User: How can a nanobody cover exposed aromatic rings on a mostly helical surface while also accommodating the acidic side chains beside them? The target is a bacterial MazG nucleotide pyrophosphohydrolase domain-containing protein.

Target sequence: MTDDALRQAADTMRTVRERCAWTRTIDHRDLVPYLVEESAEVIDAVESGTRADLREELGDLLWQVLFHAEIAAGDPDDPFDIDDVARGLTEKMVRRHPHVFADAVASTPE

Starting nanobody: QVQLQESGGGLVQAGGSLRLSCAASGNPADLIVLGWYRQAPGKEREFVAAIPLSLNTAYADSVKGRFTISRDNAKNTVYLQMNSLKPEDTAVYYCASLLKGYWGQGTQVTVSS

Predicted structure:
Amino acid sequence: MTDDALRQAADTMRTVRERCAWTRTIDHRDLVPYLVEESAEVIDAVESGTRADLREELGDLLWQVLFHAEIAAGDPDDPFDIDDVARGLTEKMVRRHPHVFADAVASTPE
Amino acid sequence: QVQLQESGGGLVQAGGSLRLSCAASGNPADLIVLGWYRQAPGKEREFVAAIPLSLNTAYADSVKGRFTISRDNAKNTVYLQMNSLKPEDTAVYYCASLLKGYWGQGTQVTVSS
């Protein structure tokens, strides 16, 4: 068993869209009300929930990110996937924290 | 919270038709993807049809061409028109909020030979 639970979650979302026909009918605009609700659920968990509640709601929010990425991966004209999303986030975080990453990058020609 | 109320079930001869209705209410997220599951005695609940807000419908292979799902967003009502019914379609039919994993009480459909 691999230790990469994030990769496993992404692979699960892809498999669900491959094997569950109704998930393939959903577009980005369909998911907007779901995102609004889940943001409120995370806030509620932080302010008045348990640790288990927070873990669950963060998972539901992660699910929505994965769902949007799978929809985007199927776009015939300008696709991107969860790896593109994650790489962009990583690049932004590294750029915004030069003190944190300065020593780790010193030996890289790029 | 979502409320789902099915109606329109009954007894019908093979080859006949029925139209199921589902009155749905709830938060906007509850109403994004509505649809139908069914469960025959001793079998697992199975997907029948779904209709998201965007109206990109999906059907189980076993009902394609015979069943039509539609929705009236002004009334928050979902319909399942079932034509060319077969004894194999006999089941309890559940209206569902598919993204949320909720379903109603169900309505019995019985198709006699």
């Amino acid at each position: 068993m691999t230790d990469d639970a994030l990769r496993q979650a992404a692979d699960t979302m892809r498999t669900v869209r491959e094997r569950c026909a109704w998930t393939r009918t959903i577009d980005h605009r369909d998911l907007v009300p779901y995102l609004v609700e889940e943001s409120a659920e995370v806030i509620d968990a932080v302010e008045s929930g348990t640790r288990a509640d927070l873990r669950e709601e963060l998972g539901d929010l992660l699910w929505q990110v994965l769902f949007h990425a799978e929809i985007a991966a199927g776009d015939p004209d300008d696709p991107f996937d969860i790896d593109d999303v994650a790489r962009g986030l990583t690049e932004k975080m590294v750029r915004r924290h030069p003190h944190v990453f300065a020593d780790a990058v010193a030996s890289t020609p790029e | 919270q979502v409320q789902l109320q099915e109606s329109g079930g009954g007894l019908v001869q093979a080859g006949g038709s029925l139209r199921l209705s589902c009155a749905a209410s709830g938060n906007p997220a509850d109403l994004i993807v509505l649809g139908w599951y069914r469960q025959a005695p001793g079998k697992e609940r199975e997907f029948v049809a779904a209709i998201p807000l965007s109206l990109n419908t999906a059907y189980a292979d076993s009902v394609k061409g015979r069943f039509t799902i539609s929705r009236d967003n002004a009334k928050n009502t979902v319909y399942l028109q079932m034509n060319s019914l077969k004894p194999e379609d006999t089941a309890v039919y559940y209206c569902a909020s598919l993204l949320k994993g909720y379903w109603g009480q169900g309505t019995q459909v019985t198709v006699s030979s």

Expert: Burying rings is usually favourable, but burying a carboxylate without a partner is costly. Here the rings are the target's Trp22 and Tyr34, and the acids are its Asp30 and Glu37. All structures and binding outcomes here come from prediction, not measurement. Numbering is sequential rather than by antibody convention, and the baseline is the best design so far.

User: The first mutant changes binder proline 28 to glycine and serine 54 to leucine. Pro28 grazes target Pro33, while Ser54 hydrogen-bonds to target Asp30. Does it bind worse than the start?

Expert: Yes, it is predicted to bind far worse, with no reliable pose. Leucine lacks serine's hydroxyl and glycine may loosen CDR1, but their effects cannot be separated.

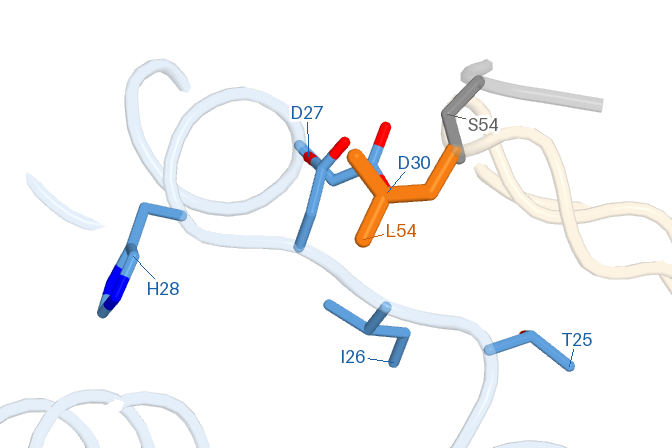
Serine 54 to leucine, overlaid on the baseline pose near target Thr25 and Asp30, with the old side chain gray, the new one orange and target residues blue. Here and below, any dashes link polar atoms that lie close in one sampled model; the description keeps to bonds found in a majority of the models.

User: Binder Lys100 rests against target Tyr34 and forms a salt bridge with Glu37. What does lysine 100 to tyrosine do?

Expert: It impairs predicted binding. Tyrosine keeps the Tyr34 contact, but losing the salt bridge probably costs more than the ring offers.

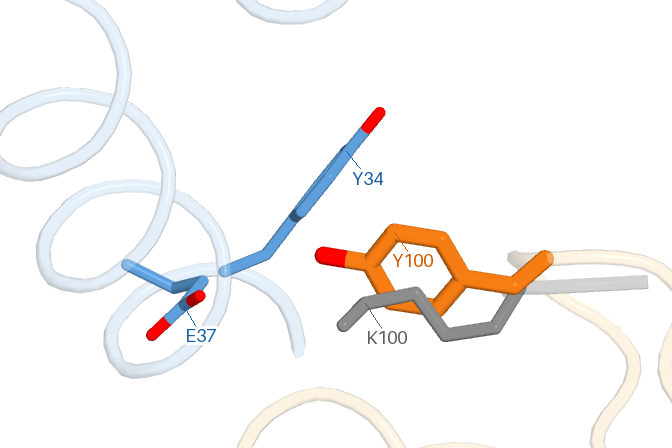
Lysine 100 to tyrosine, beside target Tyr34 and Glu37.

User: Binder Ile32 lies against target Asp30, Pro33 and Tyr34. True or false: isoleucine 32 to arginine weakens binding.

Expert: True, the prediction is far weaker, and no dependable pose emerges. Despite the acid nearby, a long charged chain probably suits this largely nonpolar spot poorly.

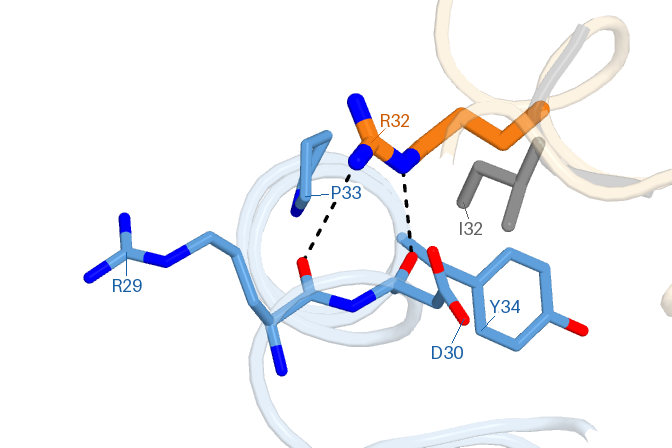
Isoleucine 32 to arginine, near target Asp30, Pro33 and Tyr34.

User: Predict the outcome of isoleucine 32 to leucine, proline 52 to asparagine and serine 54 to threonine together. Binder Pro52 touches target Thr25, and the other two both meet target Asp30.

Expert: Complex formation is predicted to be strongly disfavoured, leaving the pose uncertain. Even conservative swaps alter shape, but no single mutation can be blamed.

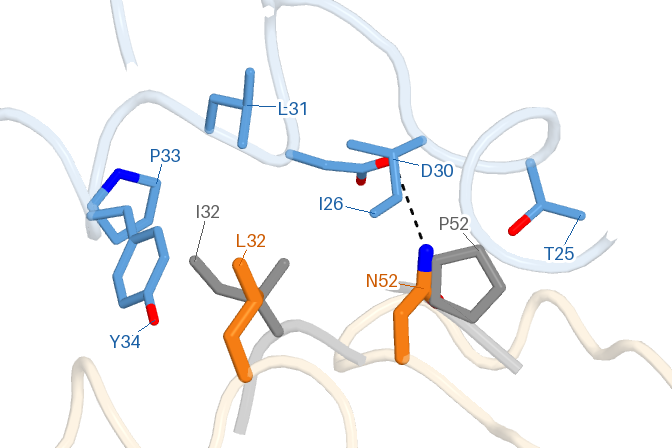
Isoleucine 32 to leucine and proline 52 to asparagine, near target Thr25, Asp30 and Tyr34.

User: Binder Ala29 contacts target Tyr34 and Glu37, and binder Leu98 contacts Trp22. Would alanine 29 to methionine with leucine 98 to aspartate gain or lose affinity?

Expert: It is expected to lose a great deal, and has no convincing pose. Aspartate puts charge against a ring and methionine may crowd the helix; either could be responsible.

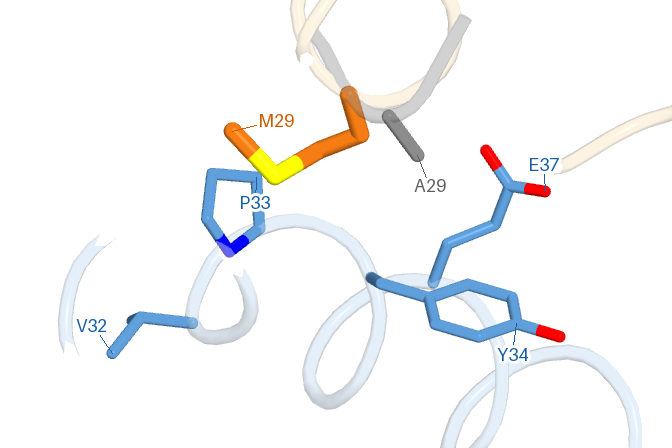
Alanine 29 to methionine, overlaid on the baseline pose near target Tyr34 and Glu37.

User: Binder Val33 sits against target Trp22 and Ile26, while binder Thr57 brushes Thr25. Is binding worse after valine 33 to methionine and threonine 57 to serine?

Expert: No, it is predicted to be about the same. Both keep their contacts, though binder Asn56 loses its hydrogen bond to the Thr25 backbone. Position 33 seems to tolerate another hydrophobic shape. The start remains the baseline.

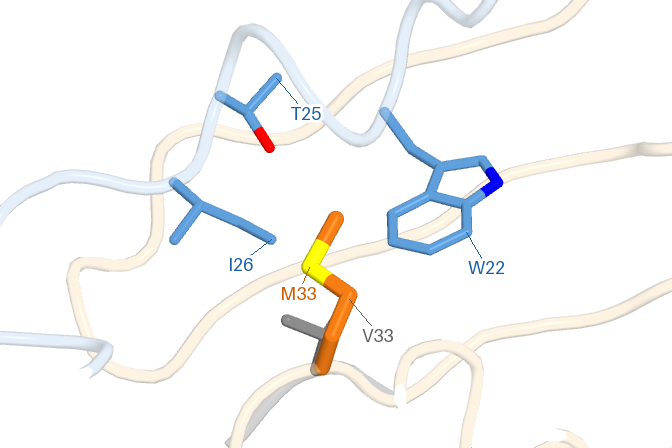
Valine 33 to methionine, beside target Trp22 and Ile26.

User: Binder Asn56 both touches and hydrogen-bonds to target Thr25. Explain what asparagine 56 to threonine does.

Expert: It enhances predicted binding, making this mutant the baseline. Threonine still touches Thr25 but drops the hydrogen bonds, so the contacts do not explain the gain.

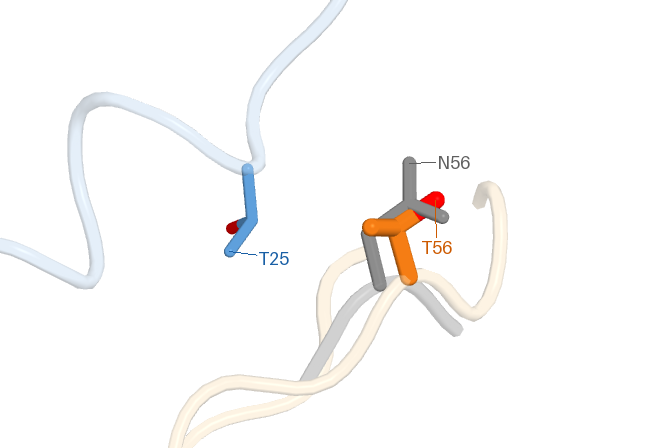
Asparagine 56 to threonine, beside target Thr25.

User: Binder Ala58 nestles against target Ala21 and Trp22. True or false: alanine 58 to glutamine makes a weaker binder.

Expert: True, it is computed to be far weaker, without a trustworthy pose. In this baseline, there may be too little room beside Trp22.

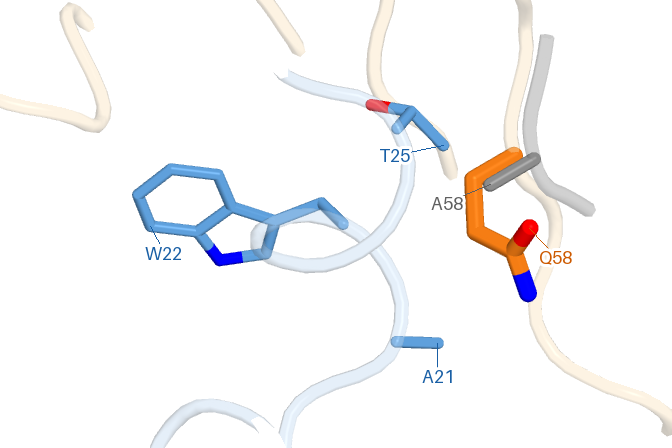
Alanine 58 to glutamine, near target Ala21, Trp22 and Thr25.

User: What is the prediction for leucine 98 to proline, where the binder's leucine leans on target Trp22?

Expert: Complex formation is predicted to be heavily disfavoured, with no clear pose. Like aspartate earlier, proline probably covers the ring poorly, and it may also distort CDR3.

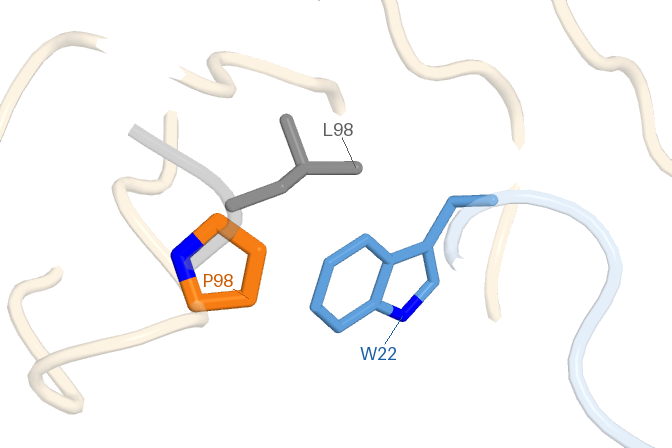
Leucine 98 to proline, near target Trp22.

User: Binder Asn27 only skims target Glu37. Assess the affinity of an asparagine 27 to tyrosine mutant.

Expert: Predicted affinity falls sharply, and the pose is unresolved. So slight a contact does not explain this; asparagine may help shape CDR1.

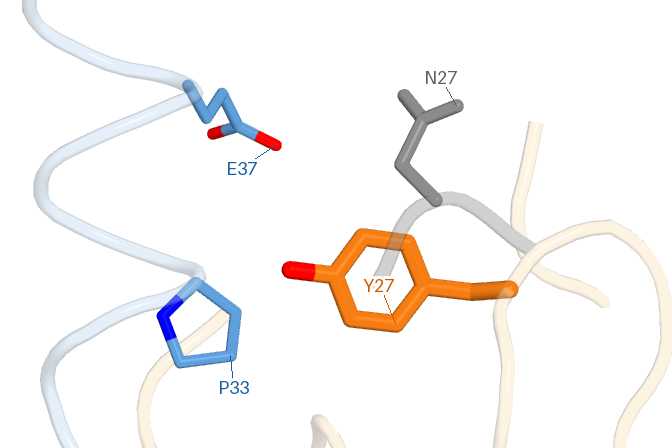
Asparagine 27 to tyrosine, overlaid on the baseline pose near target Pro33 and Glu37.

User: Next come proline 28 to isoleucine, proline 52 to alanine and threonine 56 back to asparagine. The first grazes target Pro33, and the others contact Thr25. Does this mutant bind worse?

Expert: No, it is predicted to bind better, and all three mutations enter the baseline. Binder Ile28 settles onto Pro33, Ala52 keeps the Thr25 contact, and Asn56 regains a hydrogen bond to that residue's backbone. Binder Tyr37 now hydrogen-bonds to target Trp22, while binder Ala58 leaves Trp22 and binder Ile32 leaves Pro33. Removing the prolines may let the loops adjust, but the credit belongs to the set.

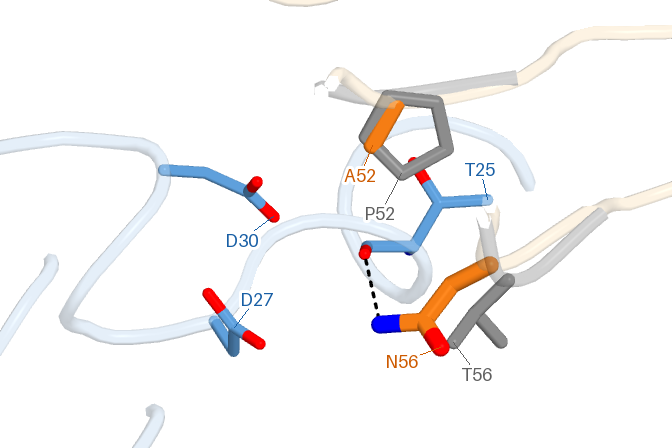
Proline 52 to alanine and threonine 56 to asparagine, near target Thr25, Asp27 and Asp30.

User: Binder Leu53 has only glancing contact with target Asp30. How does leucine 53 to aspartate affect binding?

Expert: It severely impairs predicted binding. Aspartate still only skirts Asp30, but binder Ala29, Ile32 and Val33 lose touch with target Glu37, Tyr34 and Trp22, respectively. Repulsion between the acids may shift the binder.

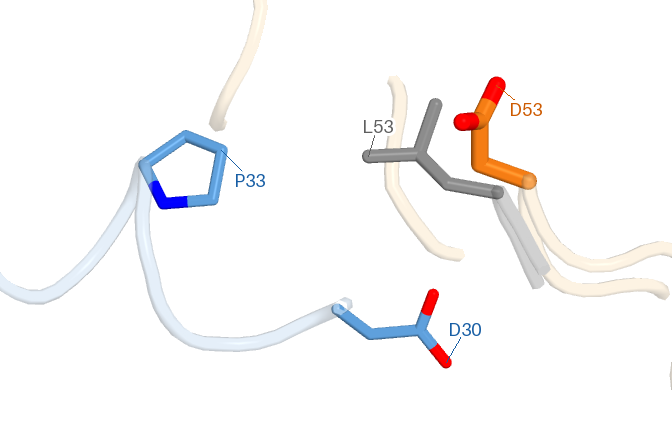
Leucine 53 to aspartate, near target Asp30 and Pro33.

User: Binder Ala58 now contacts only target Ala21, and binder Gly101 has no steady partner. True or false: alanine 58 to glutamine with glycine 101 to asparagine weakens binding.

Expert: False, predicted binding is stronger, and both mutations join the baseline. Gln58 reaches target Ala21, Arg24 and Thr25, while Asn101 makes no lasting contact and binder Tyr37 loses its hydrogen bond. Glutamine's earlier failure suggests that context matters: the intervening mutations may have made room, or Asn101 may help indirectly.

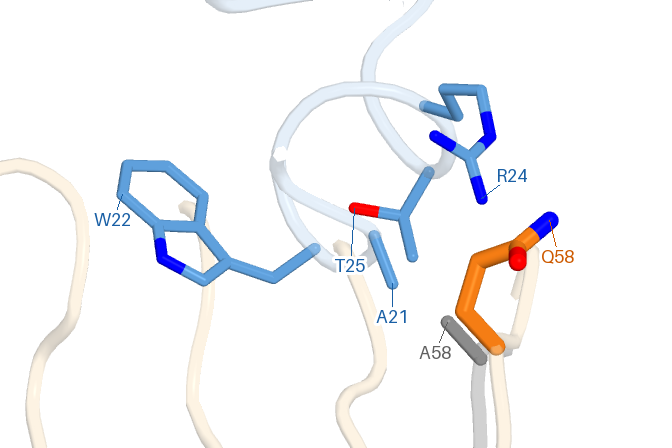
Alanine 58 to glutamine, beside target Ala21, Trp22, Arg24 and Thr25.

User: Binder Leu53 now brushes target Asp30 and Pro33. Predict the effect of leucine 53 to arginine.

Expert: Complex formation is predicted to be essentially unaffected, so the baseline stays. Arginine only grazes Asp30 and forms no salt bridge. This edge position appears to tolerate positive charge, unlike negative charge, without profiting from it.

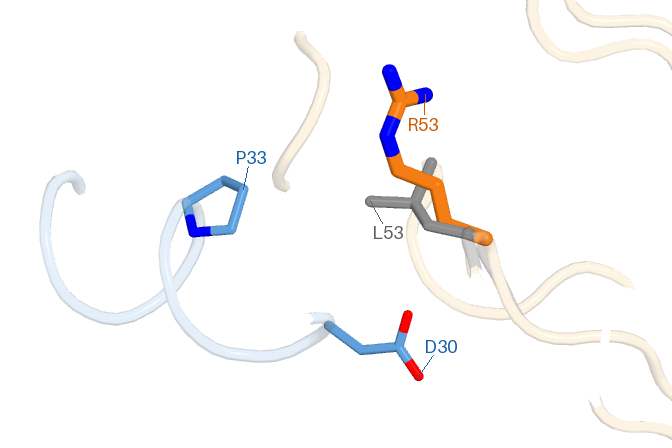
Leucine 53 to arginine, near target Asp30 and Pro33.

User: Binder Ala52 rests on target Thr25. Is alanine 52 to glutamine likely to gain or lose affinity?

Expert: It is expected to lose much of it, with no credible pose. Proline and alanine fit here, whereas both mutants carrying an amide fare badly, suggesting a tight space for small nonpolar residues.

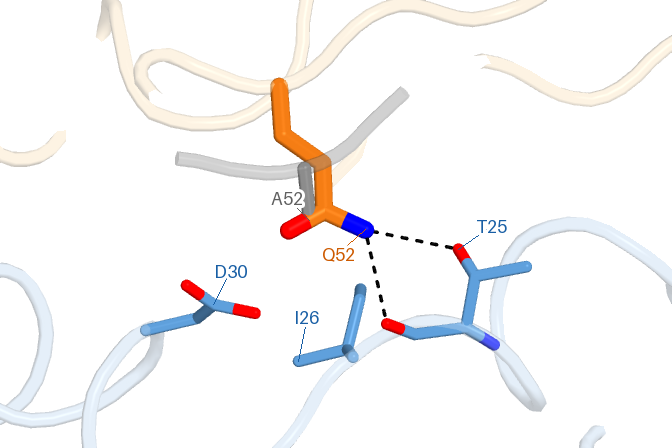
Alanine 52 to glutamine, near target Thr25, Ile26 and Asp30.

User: Binder Lys100 still meets target Tyr34 and pairs with Glu37. Is lysine 100 to tyrosine worse than the present baseline?

Expert: Yes, far worse in the prediction. Again the Tyr34 contact survives and the salt bridge goes. Binder Asp30 also moves away from target Glu37, but easing that repulsion apparently cannot compensate.

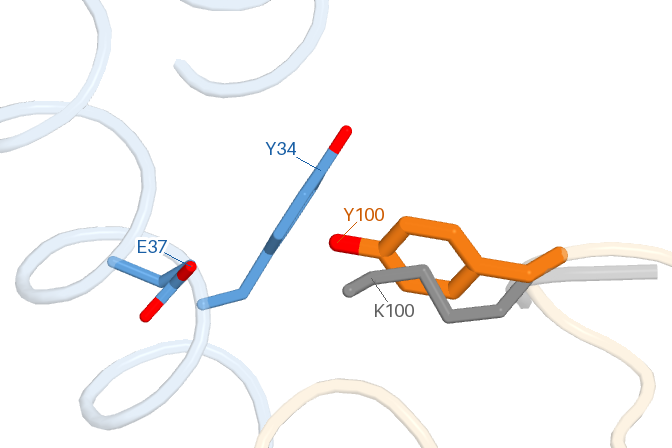
Lysine 100 to tyrosine, with target Tyr34 and Glu37.

User: Binder Asn56 touches target Thr25 and hydrogen-bonds to its backbone. Explain what asparagine 56 to lysine does.

Expert: It impairs predicted binding. Lysine still touches Thr25 but bonds to the backbone of target Arg24 instead, and binder Leu99 loses contact with target Tyr34. Since threonine does well without hydrogen bonds, lysine's length or charge is the likelier problem.

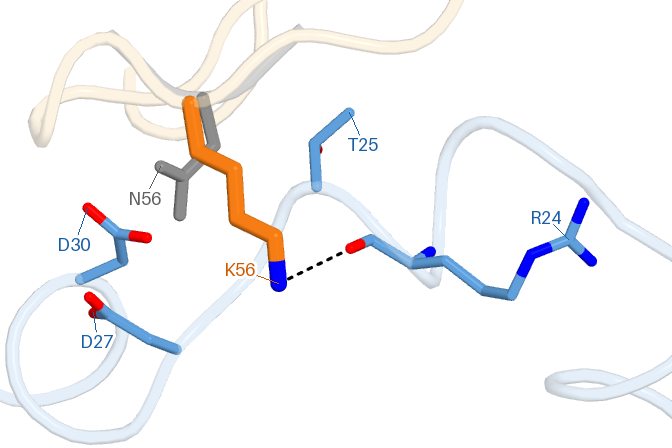
Asparagine 56 to lysine, near target Arg24, Thr25 and Asp27.

User: Which design is best overall?

Expert: The one carrying proline 28 to isoleucine, proline 52 to alanine, alanine 58 to glutamine and glycine 101 to asparagine. It is predicted to bind far better than the start, though its modelled interface is only moderately certain.

Final sequence: QVQLQESGGGLVQAGGSLRLSCAASGNIADLIVLGWYRQAPGKEREFVAAIALSLNTQYADSVKGRFTISRDNAKNTVYLQMNSLKPEDTAVYYCASLLKNYWGQGTQVTVSS

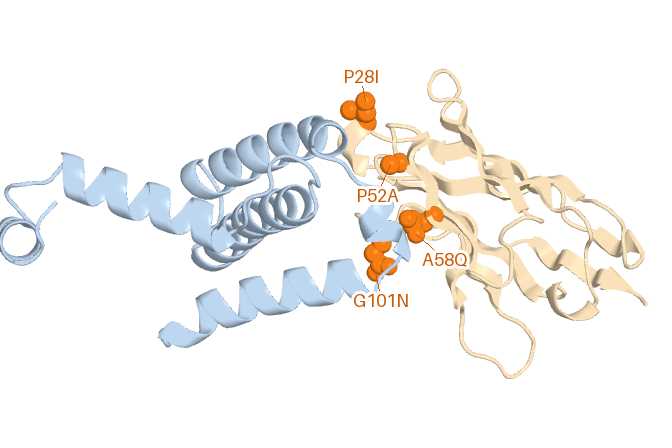
The final complex, with the target pale blue, the binder pale orange and side chains that differ from the start as orange spheres.

User: What does this target want from a binder?

Expert: The predictions favour hydrophobic cover for target Trp22, supplied by binder Val33, Ala50, Leu98 and Leu99, with Leu99 also reaching target Ile26, Tyr34 and Trp63. Binder Ile28 and Ile32 cover target Pro33 and Tyr34. Among polar contacts, the clearest preference is for binder Lys100 pairing with target Glu37. Binder Ser54 bonds to target Asp30 in every baseline, though it is never changed alone.

Around target Thr25, the predictions favour a small binder residue at 52 and a compact polar one at 56, with glutamine at 58 only in the right context. They argue against arginine at binder position 32, an acid at 53, tyrosine at 27 or 100, glutamine at 52, lysine at 56 and proline at 98.